# Mutating a minibinder against a RelE/ParE family toxin

The target, a type II toxin-antitoxin system RelE/ParE family toxin from Parabacteroides: MTIKWSKSAKKDLDNIYDFYSNHSEMLATKIYNSLIDDADRLLQFPFMAPKELLLTDEAKEYRSLISNKHYKIIYYVKRNTIRIAAVWDCRQNTKRLKKLFNH

The starting minibinder, 93 residues long: GFSEAVYQRYVMQAQELVQMFIAEAKDKDDDENDEETKNFRKQIAKAFKKLKDLGLGDILKDAKKDFEKEAKENGLEDNKKAKKSLKSIEDIL

The predicted pose of the binder on its target:
Amino acid sequence: MTIKWSKSAKKDLDNIYDFYSNHSEMLATKIYNSLIDDADRLLQFPFMAPKELLLTDEAKEYRSLISNKHYKIIYYVKRNTIRIAAVWDCRQNTKRLKKLFNH
Amino acid sequence: GFSEAVYQRYVMQAQELVQMFIAEAKDKDDDENDEETKNFRKQIAKAFKKLKDLGLGDILKDAKKDFEKEAKENGLEDNKKAKKSLKSIEDIL
Repeated sequence: MTIKWSKSAKKDLDNIYDFYSNHSEMLATKIYNSLIDDADRLLQFPFMAPKELLLTDEAKEYRSLISNKHYKIIYYVKRNTIRIAAVWDCRQNTKRLKKLFNH
Repeated sequence: GFSEAVYQRYVMQAQELVQMFIAEAKDKDDDENDEETKNFRKQIAKAFKKLKDLGLGDILKDAKKDFEKEAKENGLEDNKKAKKSLKSIEDIL
């Protein structure tokens, strides 16, 4: 079983790093590595996280793993691959969610 | 079915859905007939429907109570968007 990070998920990680690096590069590195480490746990337990109720797609059954208290690692499993689609901030506002739902 | 840890994660998702409805009702830039507002309400209702389909109707009932309490605390009982959101939960129950 392998993990693949989408381009969008990699951008989410970069944005998170940049946000914390304004305060501390050490903290930014710690948070970034923690997100990677939490995602790697899915290699042993790919279905450990609950389904993500806000994401309905017949071809992709999205799940959300909580990391660092307030991030969701959004992923699905297809064949033998864990596909990381996004990293969401659980504290995100309605404006952001409307943009997501309206494309 | 679910482990206690997974069950509590669904409880947390239901609480997030309630907060999304509350935040939408408080948004003065939208009205209840706007197409974006209708689509947003529809997507949240689909998420609540998924809870029922997963056999988690008890969480959905608690989410309705939580929404009613939050709406009252925020002065939204007569708000048109809040009334439509409540009806969408009730229609699933």

The binder laid two helices across a site formed by the target's loop from P50 to D57, its strand residues I66 and K72, and its helical stretch from T94 to N102. Nothing was measured: all structures and outcomes here came from computational prediction.

Round 1. E24Y and E36Y replaced binder glutamates that had, respectively, formed a salt bridge with target K98 and rested against target N102. Predicted binding was greatly diminished, and the starting design stayed. The variant could not be placed reliably, so the lost salt bridge was only a suspect.

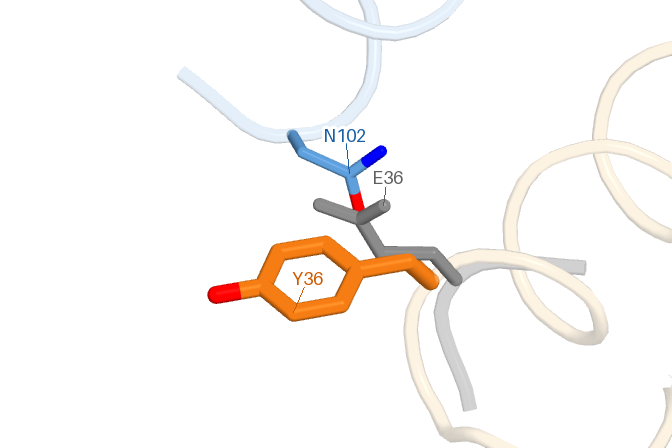
E36Y laid onto the earlier pose near target N102, with the old side chain gray, the new one orange and the target blue. In every panel, a dashed line is a polar contact in that particular model; the text goes by what most predictions agree on, which may be fewer bonds.

Round 2. R9A removed a side chain touching target P50 and I66, while Q13I replaced a glutamine hydrogen-bonded to the backbone of target K51 and L53. Computed against the start, the pair fared far worse, with no dependable bound structure. Isoleucine's side chain cannot form hydrogen bonds, a plausible cause.

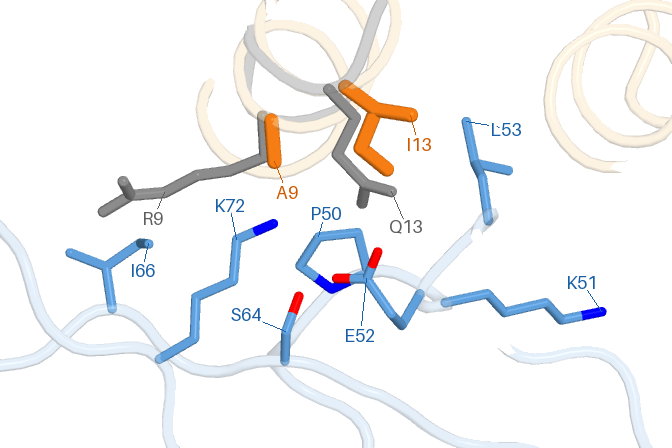
Q13I and R9A overlaid on the earlier pose, near target P50, K51, L53 and I66.

Round 3. Q13Y put a ring in place of the same glutamine, and E36H changed the residue beside target N102. Our calculations indicated that the pair strongly disfavored complex formation and left the pose uncertain. Tyrosine may have been too bulky to reproduce glutamine's backbone bonds.

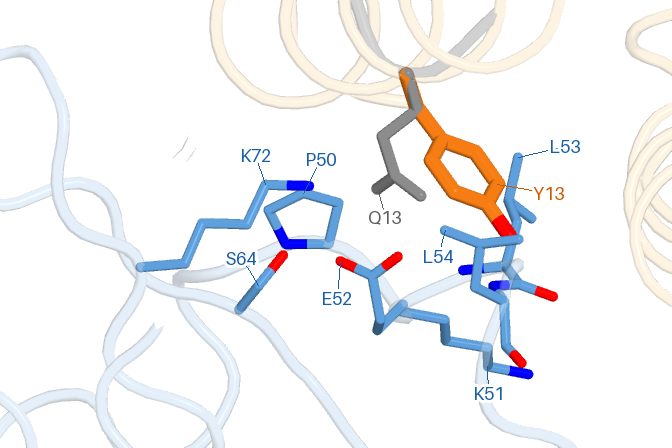
Q13Y overlaid on the earlier pose, near target K51, E52, L53 and S64.

Round 4. M20Y replaced a methionine lying against target L54 and L97, and E36Q removed the charge beside target N102. The predicted outcome was no real change in binding, so neither was kept. Both new residues met the same partners, suggesting that position 20 had room for a ring.

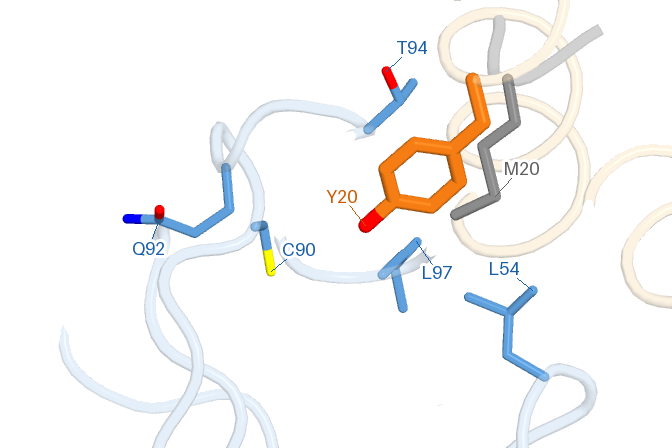
M20Y beside target L54, T94 and L97.

Round 5. Y10F took the hydroxyl from a tyrosine that touched target P50 and L53 and hydrogen-bonded to the backbone of target K51. For modelled binding, this was unfavorable, and no trustworthy pose emerged. Since the ring remained, the hydroxyl's bond probably mattered.

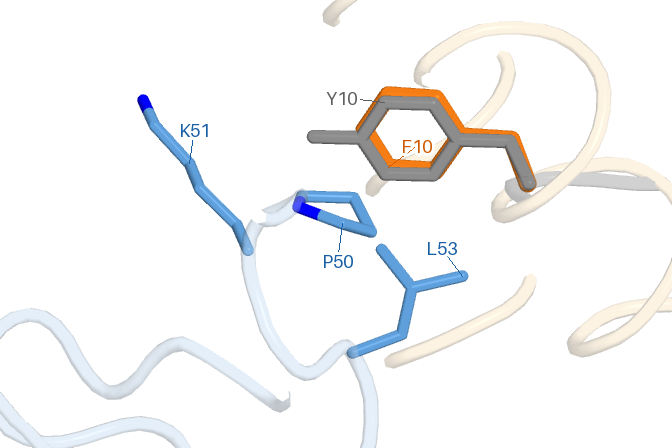
Y10F overlaid on the earlier pose, near target P50, K51 and L53.

Round 6. D27W replaced a binder loop aspartate paired with target K98, and K50L replaced a lysine leaning on target L53. With both present, the predicted hold stayed about the same, and the start remained best. The tryptophan met target K95 and the leucine still touched L53, so the lost salt bridge seemed dispensable or compensated.

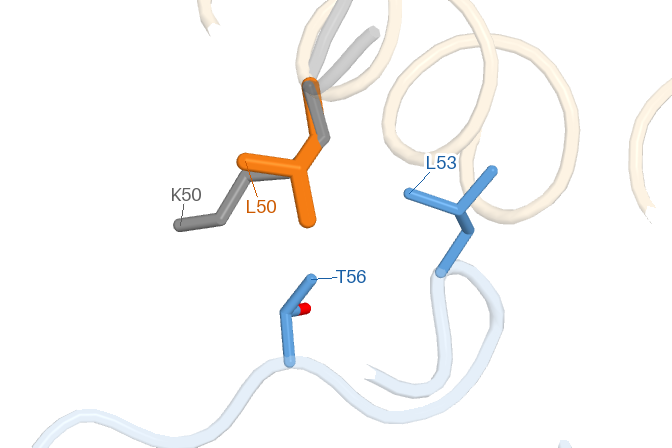
K50L beside target L53 and T56.

Round 7. Q13V swapped out the glutamine bonded to the target loop's backbone, while E36A trimmed the residue against target N102. Predicted binding fell sharply, with no reliable pose. Every replacement of binder Q13 had now fared badly, which implicated its amide, although none was tested alone.

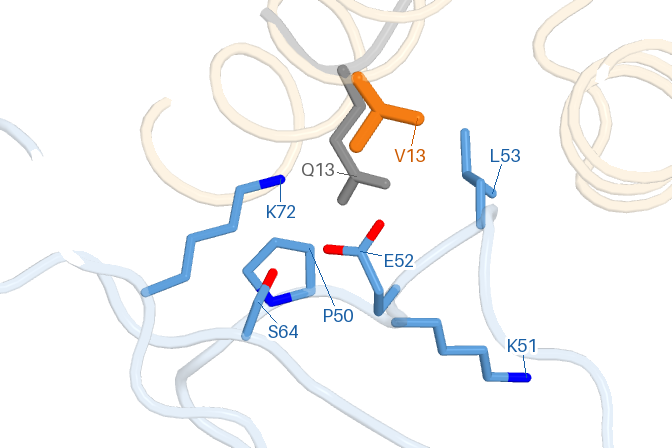
Q13V overlaid on the earlier pose, near target K51, E52 and L53.

Round 8. R9F replaced the arginine over target P50 and I66, and M20L the methionine against target L54 and L97. Computed against the start, binding improved, making this the best design so far. Both positions kept their partners, while binder M12 reached target I66 and binder K46 formed a salt bridge with target D57. Either new side chain may have fitted its nonpolar patch better.

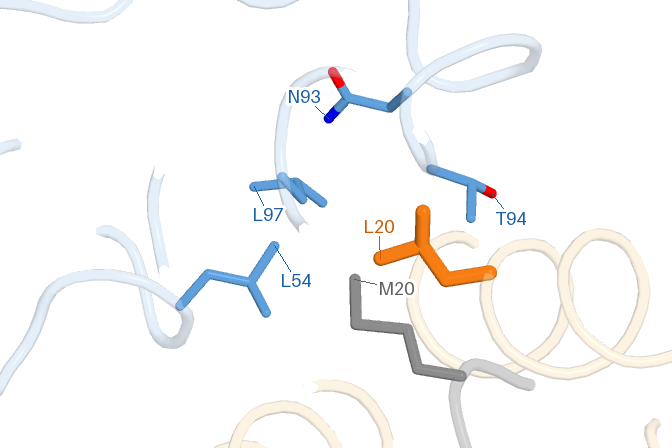
M20L beside target L54, N93, T94 and L97.

Round 9. F40Q replaced a ring nestled among target T94, L97, K98 and F101, and L51N a leucine touching target L53. Our calculations showed complex formation to be strongly disfavored, and both were dropped. No convincing pose remained, probably because polar amides were poor substitutes for hydrophobic packing.

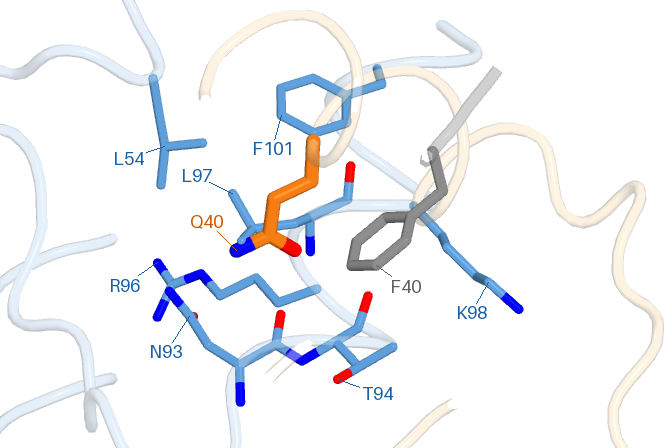
F40Q overlaid on the earlier pose, near target T94, L97, K98 and F101.

Round 10. A23N enlarged an alanine that only grazed target T94. The outcome was a predicted gain in binding, and the mutation was carried forward. The asparagine rested on T94 and hydrogen-bonded to it, a likely source of the gain. Contacts also shifted elsewhere, with binder Q13 trading its bond to the target K51 backbone for one to target E52.

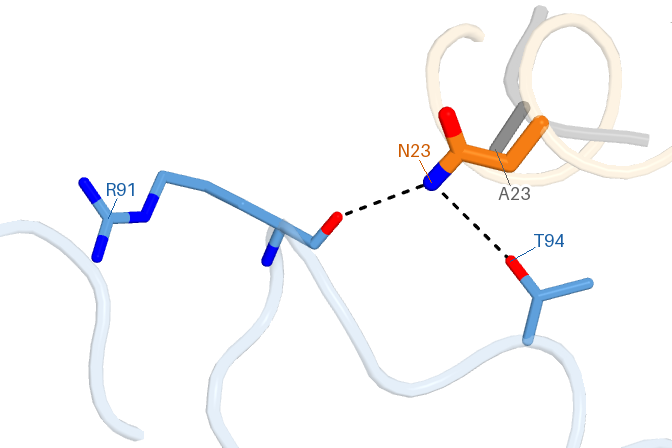
A23N beside target R91 and T94.

Round 11. E36R reversed the charge next to target N102, and K50H replaced the lysine on target L53. The modelled effect on binding was unfavorable, so the round 10 design stayed. The arginine kept the N102 contacts, while the histidine left L53 to hydrogen-bond with target T56. Either the lost packing or the new positive charge could have been responsible.

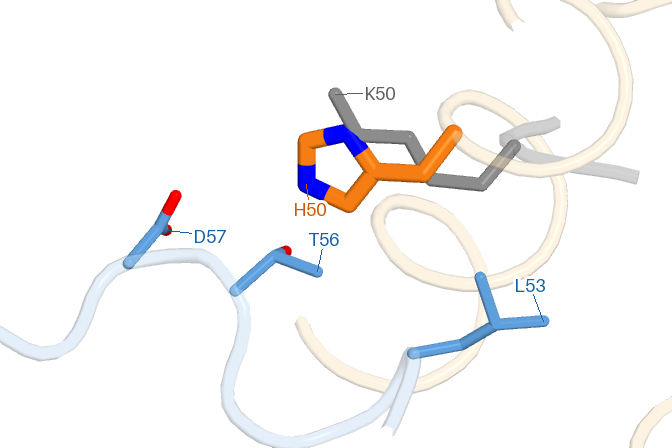
K50H beside target L53, T56 and D57.

Round 12. F40V shrank the side chain sitting among target T94, L97, K98 and F101. With valine present, the predicted hold loosened greatly, and the mutation was dropped. Of those partners, only K98 remained. Hydrophobic character alone was apparently insufficient without the reach to span this patch.

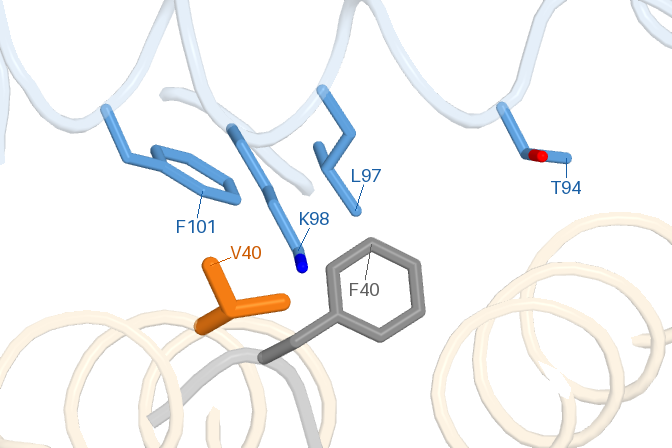
F40V beside target T94, L97, K98 and F101.

Round 13. E16D shortened a glutamate that paired with target K72, touched target C90 and hydrogen-bonded to target N93, close to the like-charged target E52. Predicted binding was diminished, and glutamate stayed. Aspartate kept the salt bridge and the C90 contact but lost the N93 bond, suggesting that length mattered as well as charge.

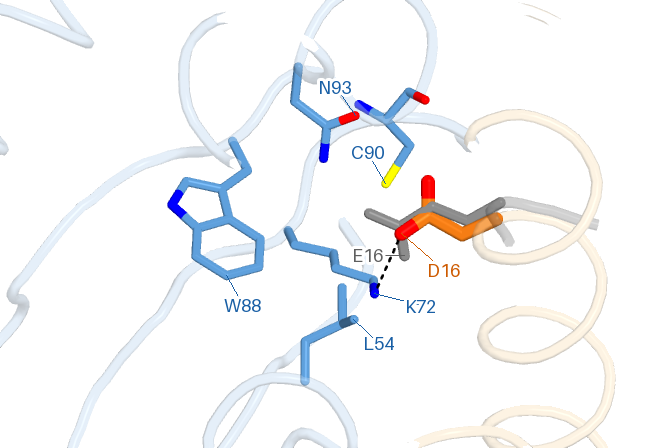
E16D beside target K72, C90 and N93.

Round 14. F9G removed the ring on target P50, S64 and I66, and D30A removed a salt bridge to target K98. Computed against the best design so far, the pair improved binding and was kept. Both new residues made only glancing contact, but binder Y10 regained target P50, and binder Y10 and Q13 both bonded to the target K51 backbone again. Binder L20, meanwhile, lost target L54 and N93. Less bulk at position 9 may have let the helix settle against the loop, though neither mutation was isolated.

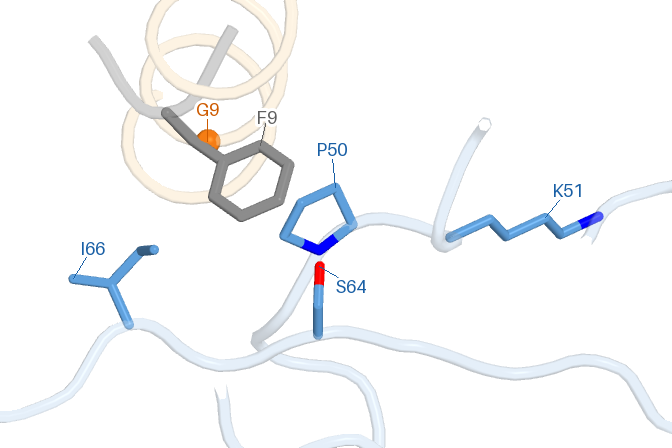
F9G beside target P50, K51, S64 and I66.

Round 15. G1Q and N33D altered binder loop positions with no lasting target contact. Our calculations indicated that they were neutral toward complex formation, and neither was kept. Binder A47 picked up target L54, but the new residues stayed clear of the interface, probably explaining the flat result.

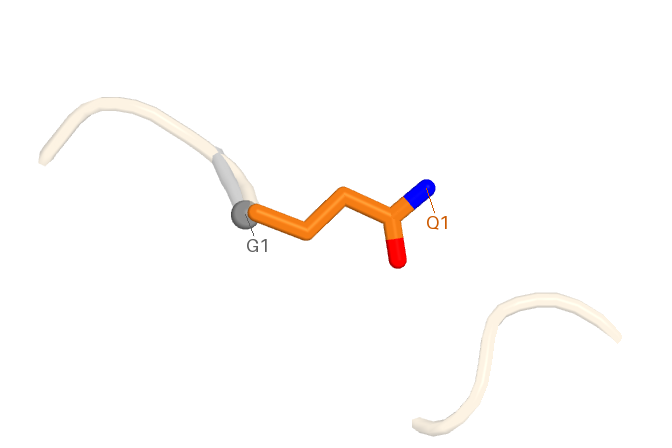
G1Q, with no target residue close enough to draw.

Round 16. N39W replaced an asparagine hydrogen-bonded to target N102 and the backbone of target F101. The outcome was a predicted loss of binding, so asparagine stayed. Tryptophan lay against F101 without those bonds, and binder Q43 lost its contact with F101. The added bulk apparently could not repay those losses.

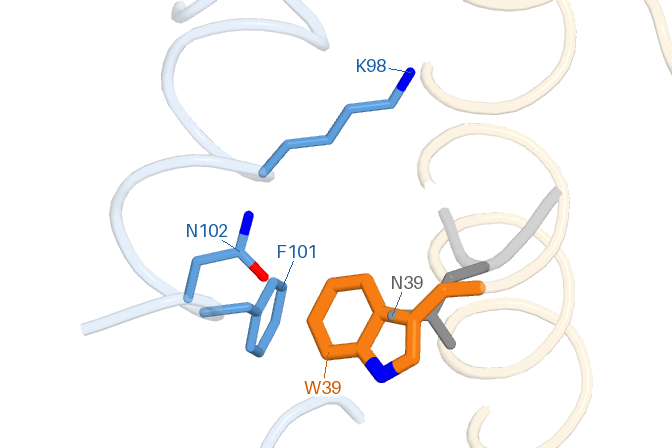
N39W beside target K98, F101 and N102.

The best design overall came from round 14. It differed from the start by R9G, M20L, A23N and D30A, and its predicted binding was far better, with a confidently modelled interface.

Its sequence: GFSEAVYQGYVMQAQELVQLFINEAKDKDADENDEETKNFRKQIAKAFKKLKDLGLGDILKDAKKDFEKEAKENGLEDNKKAKKSLKSIEDIL

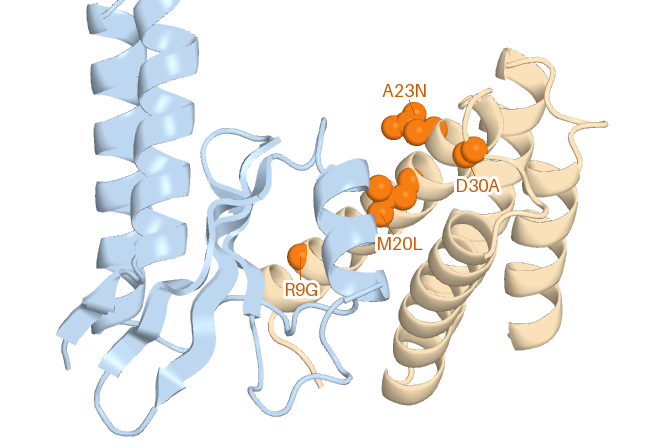
The whole final complex, with the target pale blue, the binder pale orange and the side chains that differ from the start as orange spheres.

Along the target's P50 to L53 loop, the predictions favored side chains that both pack and hydrogen-bond to the backbone, as binder Y10 and Q13 did. Against the target's helical stretch, they favored a large hydrophobic ring at binder position 40 and a compact amide at 39. Binder position 16 did better with glutamate than aspartate beside target K72, and leucine at 20 supplied nonpolar contact with target L97. Asparagine at 23 helped when introduced, although its bond to target T94 was not among the final design's main contacts.

Binder position 9 needed no large side chain, and the salt bridges from binder D27 and D30 each looked dispensable, while that from E24 to target K98 remained. The predictions argued against removing the polar groups of binder Y10 or Q13, shrinking F40, shortening E16, or exchanging the hydrogen bonds of N39 for bulk.